# Side-chain substitutions in a minibinder against OHCU decarboxylase

The target was 2-oxo-4-hydroxy-4-carboxy-5-ureidoimidazoline (OHCU) decarboxylase from a protostome, an enzyme of uric acid breakdown. The site was a largely helical surface, approached by an 80-residue minibinder. All structures and binding outcomes described here came from computational prediction, and none was measured.

Target sequence: MSLSMDSVNAMGYDNFINTFRNVVEHCPLAAASVWADRPFSSEKDLGEAFGAFLDSLSNNGKEGVLRLHPDLAGRIAKSGTLSKESSLEQSQAGLLDLTEDEQKQLGERNKLYQDKFGFPFVICVRENKKNAIIQGIKERLEHTKEEECEIGVENVKRIALLRIHDIFQ

Starting binder sequence: DDDDDDDEIIQEEYMELIEEIAELFVEARKYEEKGESEPLADALRSLMIELLEGEPSEEVLEKARKKLKKLKKKFAKIKQ

Computed backbone of the complex, before any changes:
């Protein structure tokens, strides 16, 4: 049975956190914070609450959220230790089936990005095709750290909205 | 840079520690009595925020593990 907003608004703290635990990747603090904003009128309203949590963080906190995200097609993806949500997202974008050349190129760009900014490249892979993801790193490498923190957090918000939608299916 | 593997290991331990603290935080809320279990839940939340805001390092991990160990002892006493 699909989840209803009335059911979400009736959830106790334990059920809410366990249900929305990974809406922000590896950041159950987000769900814990959002629970206090009940009641929600819609999936959009719930998603906006997660967005507000992210916006409330200090710059250090925002960078911390970005650091919790796995590299695209990185070692964690190949080892099978990705979260269920991240594994599906990367698989659906074709990031788990890269050619040897594509994987080398993405890996080198992930490293350049991480070395420059101190957090991983985060992009909503469900909204992007494989080639756009690989090209997107190149374009984003030209930004400042401050710009990339903002862009990364906006992508976390996009991911969160899609994960919330999946939970209500 | 030859430190990439160490950074990935530290990052994995960081994510695992955050999840461990979150599990205890949720459990602490189950024992919520007015005023008694709330300081423990608050301390666990603050520890998660501290980890989120800090650069991952072995020193930060070690300090956080020591704090978590102390909080676990307090939680065990509350459960009694």
């Amino acid at each position: 049975m699909s989840l209803s907003m009335d059911s979400v608004n009736a959830m106790g703290y334990d059920n809410f956190i366990n249900t929305f635990r990974n809406v922000v990747e590896h950041c159950p603090l987000a769900a814990a914070s959002v629970w206090a904003d009940r009641p929600f009128s819609s999936e959009k309203d719930l998603g906006e609450a997660f967005g507000a949590f992210l916006d409330s963080l200090s710059n250090n906190g925002k960078e911390g959220v970005l650091r919790l995200h796995p590299d695209l097609a990185g070692r964690i993806a190949k080892s099978g230790t990705l979260s269920k949500e991240s594994s599906l997202e990367q698989s659906q974008a074709g990031l788990l089936d890269l050619t040897e050349d594509e994987q080398k190129q993405l890996g080198e760009r992930n490293k350049l990005y991480q070395d420059k900014f101190g957090f991983p490249f985060v992009i909503c892979v469900r909204e992007n095709k494989k080639n756009a993801i690989i090209q997107g790193i190149k374009e984003r490498l030209e930004h400042t750290k401050e710009e990339e923190c903002e862009i990364g957090v906006e992508n976390v918000k996009r991911i969160a909205l899609l994960r919330i939608h999946d939970i209500f299916q | 840079d030859d430190d990439d593997d160490d950074d990935e290991i530290i990052q994995e331990e960081y994510m695992e520690l955050i999840e461990e603290i979150a599990e205890l935080f949720v459990e602490a809320r189950k024992y919520e009595e007015k005023g008694e279990s709330e300081p423990l839940a608050d301390a666990l939340r603050s520890l998660m925020i501290e980890l989120l805001e800090g650069e991952p390092s072995e020193e930060v991990l070690e300090k956080a593990r020591k704090k978590l160990k102390k909080l676990k002892k307090k939680f065990a006493k509350i459960k009694q």

In the starting model, the binder's first helix ran from target R75, past L68, H26 and P28, to Y13, D14 and I17. Its second helix and the following loop met target L29, S33 and the stretch from S58 to R67. Each candidate was made from, and compared with, the best design up to that point, called the reference.

## I18T/E19A

This pair of substitutions was computed to be unfavorable. Binder T18 still lay against target L68, as isoleucine had, but A19 gave up the glutamate's salt bridge to target R21 and its packing on P28. Binder Y14 gained contact with target R67, while binder V26 left target D14. Either the lost glutamate or a hydroxyl placed beside a leucine could have been responsible.

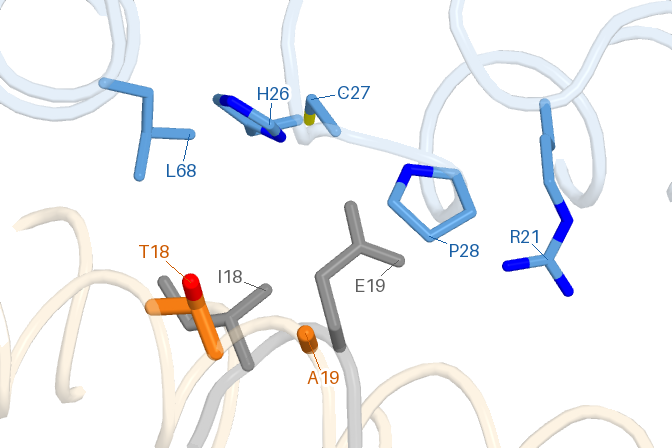
Binder I18T/E19A near target R21, H26, P28 and L68, with old side chains in gray, new ones in orange and target residues in blue. Dashes in these pictures mark polar contacts in a single prediction; a bond that most other predictions lack is treated as absent in the text.

## E12L/E53P

The candidate carrying E12L/E53P was computed to be strongly unfavorable, and no reliable complex emerged. In the reference, binder E12 formed a salt bridge with target R75, and binder E53 hydrogen-bonded to target S58 while resting on N60. Leucine cannot pair with a charge, and proline tends to disrupt helices, so both were plausible causes.

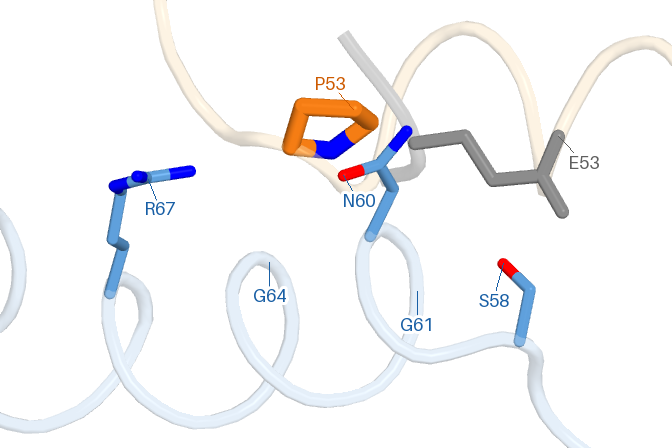
Binder E53P beside target S58, N60, G61, G64 and R67.

## R45I/E53N

A large unfavorable effect was also computed for R45I/E53N, whose placement on the target was uncertain. Binder R45 had lain along target L29 and hydrogen-bonded to S33, a bond unavailable to isoleucine. Asparagine at binder position 53, shorter than glutamate and uncharged, may have failed to reach target S58.

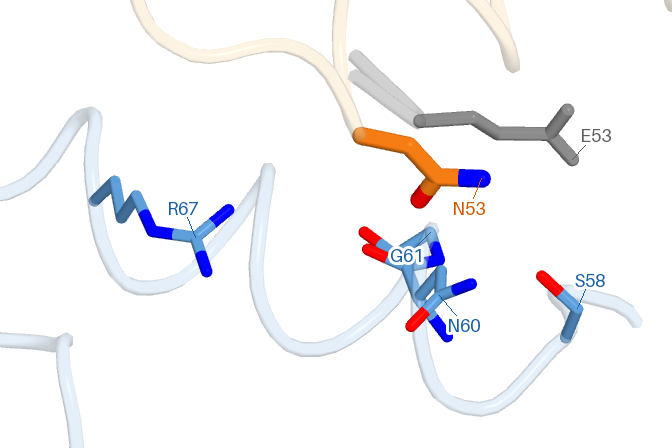
Binder E53N with target S58, N60, G61 and R67.

## E19P/V26S

Together, these substitutions were computed to be highly unfavorable. With no dependable arrangement to inspect, the explanation rested on the reference, where binder E19 met target R21 and P28, and binder V26 met target D14 and I17. Proline could have distorted the first helix, and serine offered less nonpolar surface than valine.

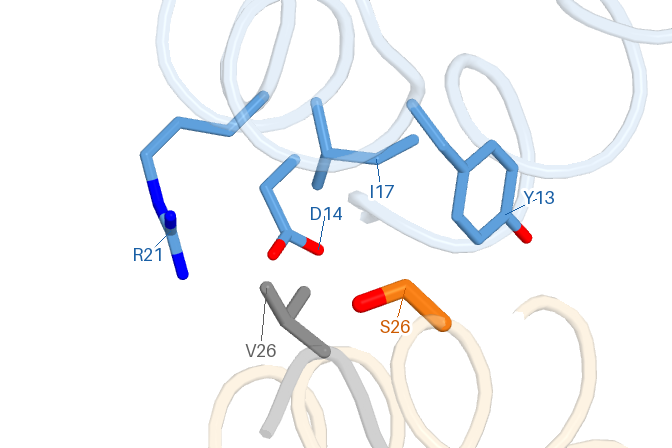
Binder V26S near target Y13, D14, I17 and R21.

## E8Q/E53F

E8Q/E53F was computed to be markedly unfavorable and left the binding geometry unresolved. Glutamine removed the charge with which binder E8 paired with target R75. Phenylalanine replaced binder E53 with a ring unable to make its hydrogen bond to target S58. The two effects could not be separated.

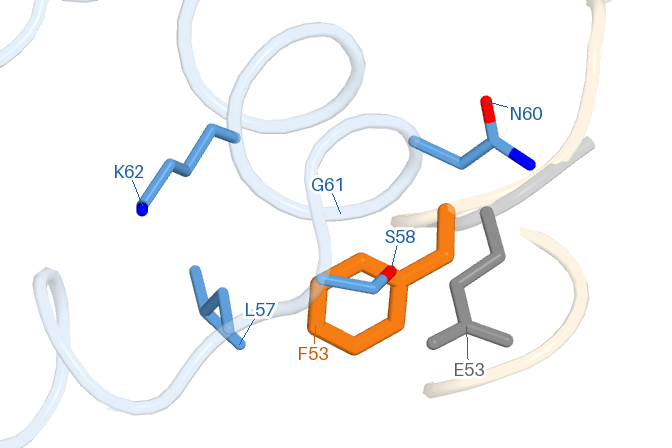
Binder E53F, laid onto the earlier design's pose, with target L57, S58, N60, G61 and K62.

## Q11D

On its own, Q11D was computed to be strongly unfavorable, and the binder could no longer be positioned with confidence. Binder Q11 had hydrogen-bonded to the backbone of target R67. Aspartate is shorter and lacks the amide group that can donate to a backbone carbonyl, which suggested that reach, donor capacity or both mattered here.

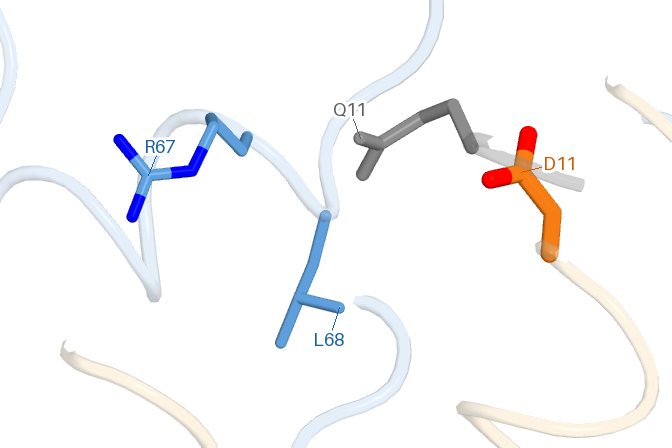
Binder Q11D next to target R67 and L68.

## D4G

The computed effect of D4G was essentially neutral. Binder D4 had only grazed target K111, and glycine made no persistent contact. Farther along, binder R29 gained a hydrogen bond to target Y13. The aspartate apparently contributed little, and the starting design remained the reference.

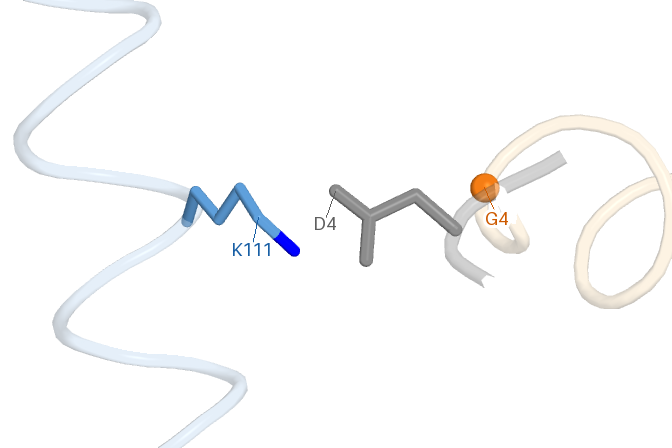
Binder D4G and target K111.

## I18A

I18A was computed to be favorable and became the new reference. Isoleucine had packed on target L68, whereas alanine scarcely reached it. Binder Y14, however, now hydrogen-bonded to the backbone of target G64 and lay against R67, so the smaller side chain may have let the helix settle differently.

The gain came although binder E19 lost target R21 and P28, binder V26 lost target D14, and binder D7 approached the like-charged target D115. The salt bridge to R21 was therefore dispensable in this setting.

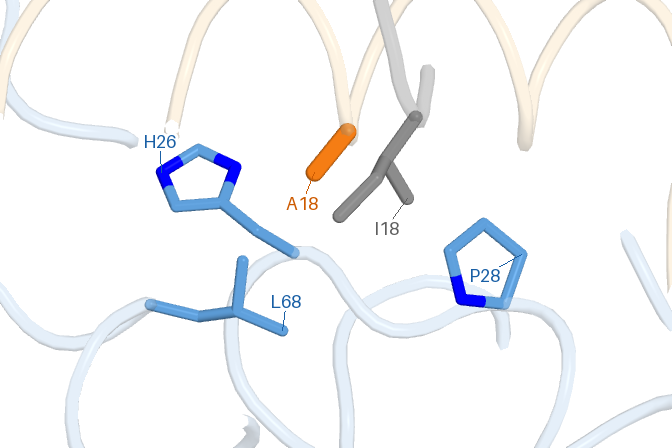
Binder I18A among target H26, P28 and L68.

## A22R

Introducing A22R was computed to be very unfavorable, and no credible complex was obtained. Binder A22 had sat against target P28. A long, charged arginine probably could not fit where a methyl group had, and nearby target R21 may have added repulsion.

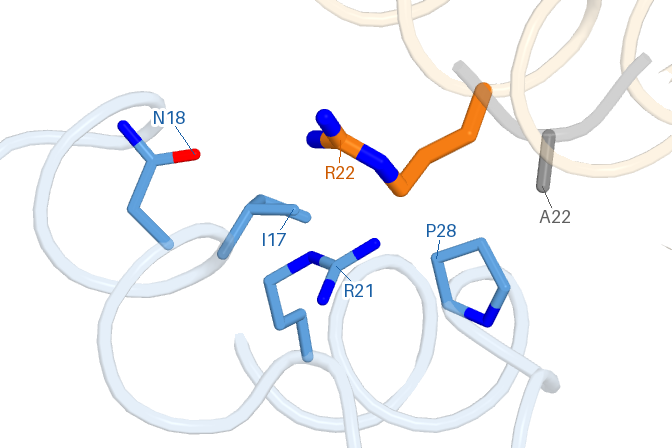
Binder A22R with target I17, N18, R21 and P28.

## M15F

M15F was computed to be unfavorable. In the reference, binder M15 touched target L68 and I76. Phenylalanine kept L68 but exchanged I76 for H26, and binder E19 gained a hydrogen bond to that histidine. The rigid ring may have fitted less well than methionine, although the contacts alone did not account for the decline.

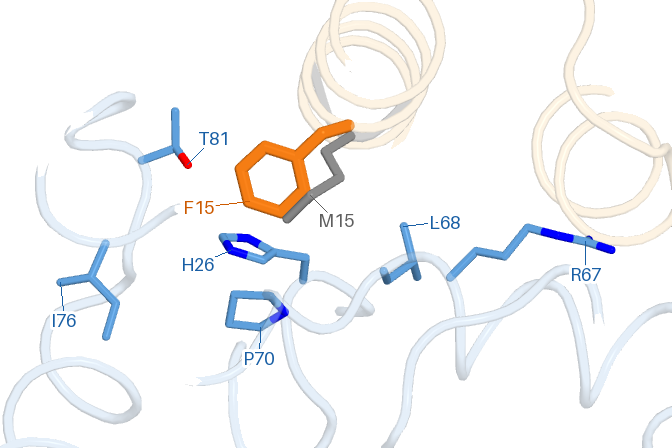
Binder M15F near target H26, L68, P70 and I76.

## L52Y

With L52Y, the computed outcome was about unchanged, and the I18A design stayed as the reference. Binder L52 had packed on target G64, V65 and L68, with a backbone-to-backbone hydrogen bond to G64. Tyrosine preserved that packing, reached target C27, and made a backbone hydrogen bond to R67 in place of the one to G64. A larger ring was thus accommodated without evident benefit.

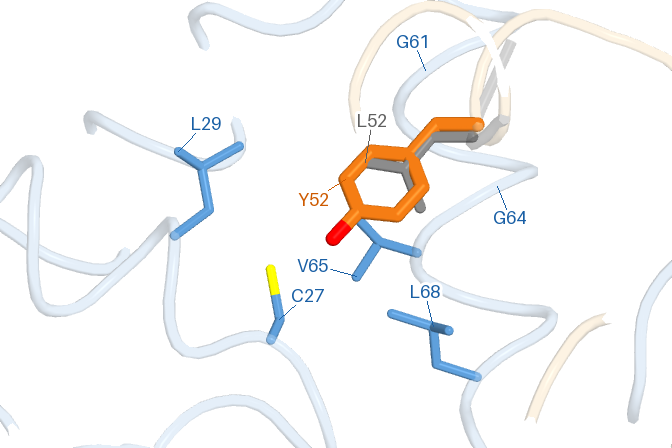
Binder L52Y against target C27, G64, V65 and L68.

## E8Y/E53Q

This combination was computed to be strongly unfavorable. Binder Y8 lost the glutamate's salt bridge to target R75, though it hydrogen-bonded to that residue's side chain and backbone and packed on R75 and I76. Binder Q53 lost the hydrogen bond to target S58 and only brushed S58, N60 and G61. Every candidate replacing binder E53 had fared much worse, but always alongside another substitution, so its importance remained an inference.

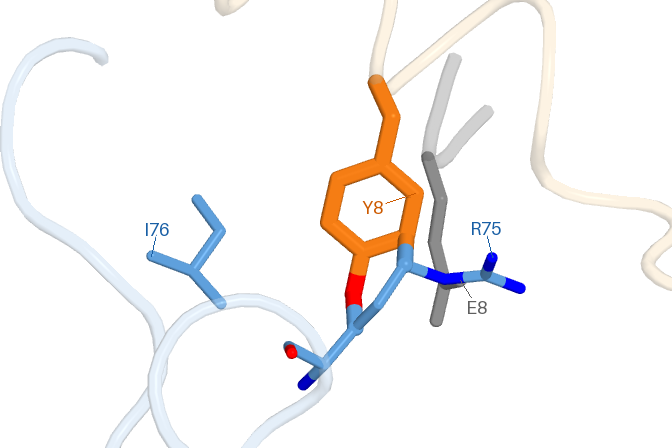
Binder E8Y beside target R75 and I76.

## E55N

The loop substitution E55N was computed to be favorable, and the reference became I18A/E55N. Binder E55 had made only marginal contact with target R67, whereas asparagine hydrogen-bonded to it. A salt bridge between binder K30 and target D14 also returned. The shorter amide seemed better placed than the glutamate, despite the latter's complementary charge.

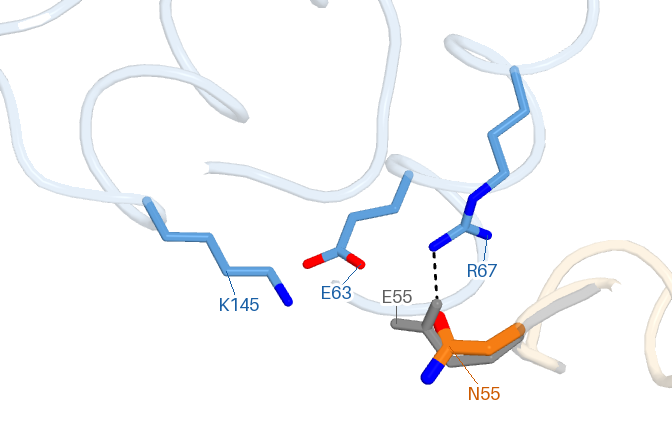
Binder E55N with target E63, R67 and K145.

## A18Q

A18Q was computed to be unfavorable by a wide margin. Alanine had just touched target L68, and glutamine made only glancing contacts with H26, P28 and L68. The helix appeared to shift: binder Y14, F25 and K30 lost their packing on target G64, L29 and D14, respectively. Meanwhile, binder Q11 bonded to the backbone of target H69, binder F25 reached target Y13, and binder V26 regained target D14. Alanine's advantage over both isoleucine and glutamine suggested limited room at this position.

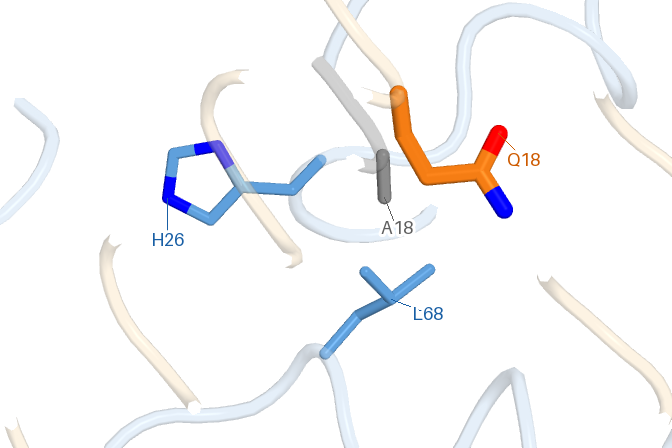
Binder A18Q near target H26 and L68.

## R29H

For R29H, the computed result was sharply unfavorable. Binder R29 had packed on target Y13 and hydrogen-bonded to the backbone of A32. Histidine retained the packing but not the bond, and binder K30 stopped packing on target D14. Arginine's length and charge probably helped secure this end of the helix.

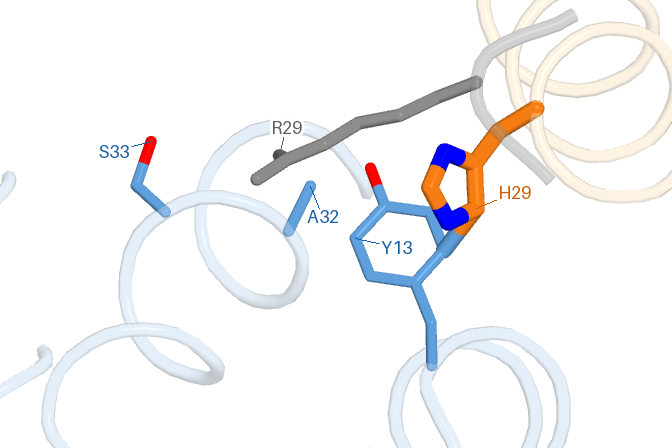
Binder R29H with target Y13, A32 and S33.

## I9L/L52V

Although chemically conservative, I9L/L52V was computed to be highly unfavorable and gave no trustworthy placement. Binder I9 had been in only light contact with target R75, while binder L52 covered target G64, V65 and L68. The shorter, β-branched valine was the likelier cause, but the pairing left this unproven.

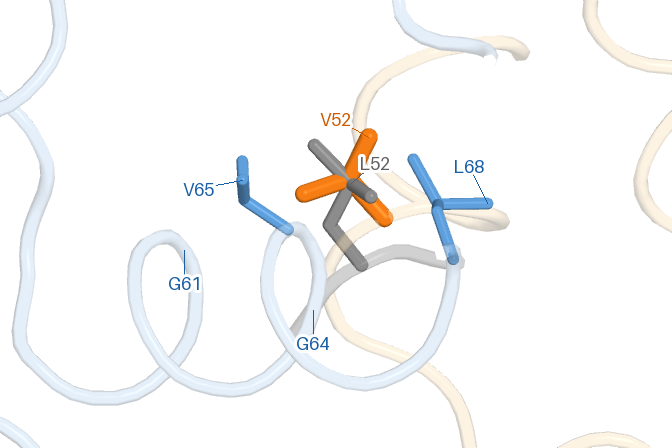
Binder L52V near target G61, G64, V65 and L68.

## L52H

L52H alone was computed to be strongly unfavorable, again without a well-defined complex. Because tyrosine had been tolerated at this binder position, an aromatic ring was unlikely to be the problem in itself. Histidine's more polar ring probably suited the nonpolar surface of target V65 and L68 poorly.

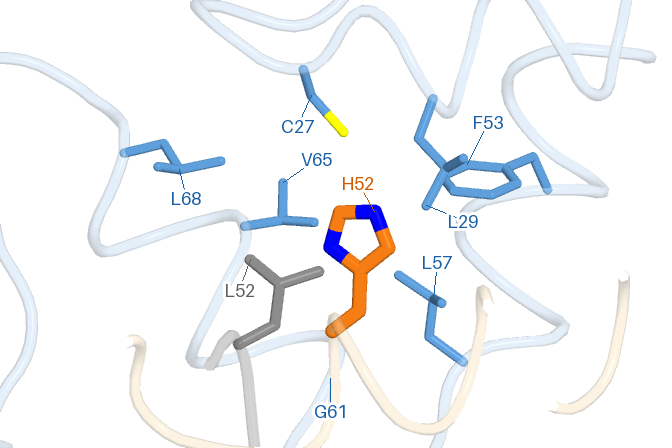
Binder L52H among target C27, L29, V65 and L68.

## D7Y/M15I

D7Y/M15I was computed to be favorable and was carried forward. Binder D7 had formed a salt bridge with target K111 but lay close to the like-charged D115. Tyrosine removed that repulsion, hydrogen-bonded to target D71 and packed on D71, K111 and Q114. Binder I15 kept methionine's contacts with target H26 and L68 while losing I76.

Elsewhere, binder E8 and Q11 gained hydrogen bonds to the backbones of target R75 and H69, respectively, though E8 also neared the acidic target D71. Binder R45 left target L29, and binder L52 left target L68. The tyrosine offered the more obvious explanation, but neither substitution was tested alone.

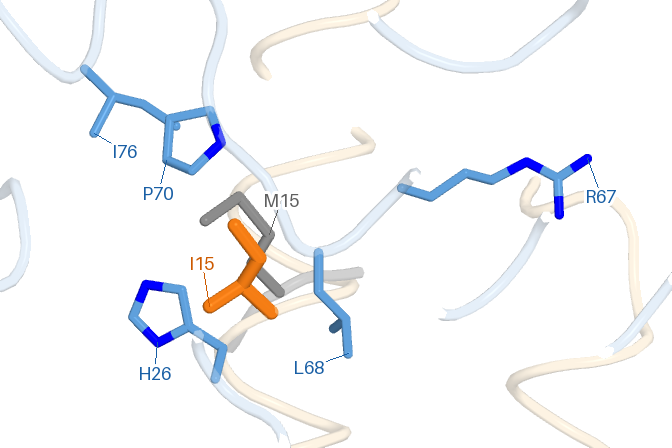
Binder M15I with target H26, R67, L68, P70 and I76.

## The resulting design

The best design overall was D7Y/M15I/I18A/E55N. It was computed to be far more favorable than the starting binder, and its interface was predicted with confidence.

Final binder sequence: DDDDDDYEIIQEEYIELAEEIAELFVEARKYEEKGESEPLADALRSLMIELLEGNPSEEVLEKARKKLKKLKKKFAKIKQ

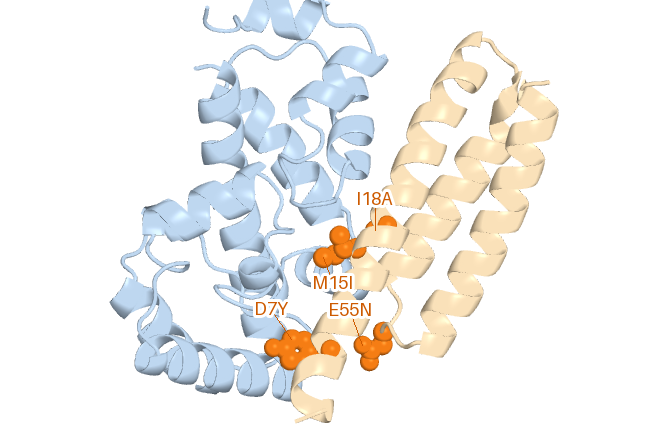
The final complex, with the target in pale blue, the binder in pale orange and the side chains that differ from the start as orange spheres.

## What the predictions favored at this site

Along the binder's first helix, the predictions favored small side chains facing target L68 and P28, with alanine at positions 18 and 22. Around these, longer side chains made the polar contacts: binder Q11 to the backbone of target R67 and H69, and binder Y14 to that of target G64. Binder R29 lay on target Y13, with binder K30 pairing with target D14. Tyrosine at binder position 7 and an aliphatic residue at 15 were favored as a pair, covering target D71, K111 and Q114, and target H26 and L68, respectively.

On the second helix, binder position 52 suited leucine or tyrosine over target G64 and V65. Binder E53 appeared worth keeping for target S58 and N60, on evidence from paired substitutions only. Asparagine was preferred to glutamate at binder position 55, although its hydrogen bond to target R67 was not evident in the final model.

In the binder, the predictions argued against larger residues at 18 and 22, aspartate at 11, phenylalanine at 15, and histidine at 29 or 52. Prolines within the helices and replacements of binder E8 or E12, both near target R75, were also suspect, though never tested in isolation.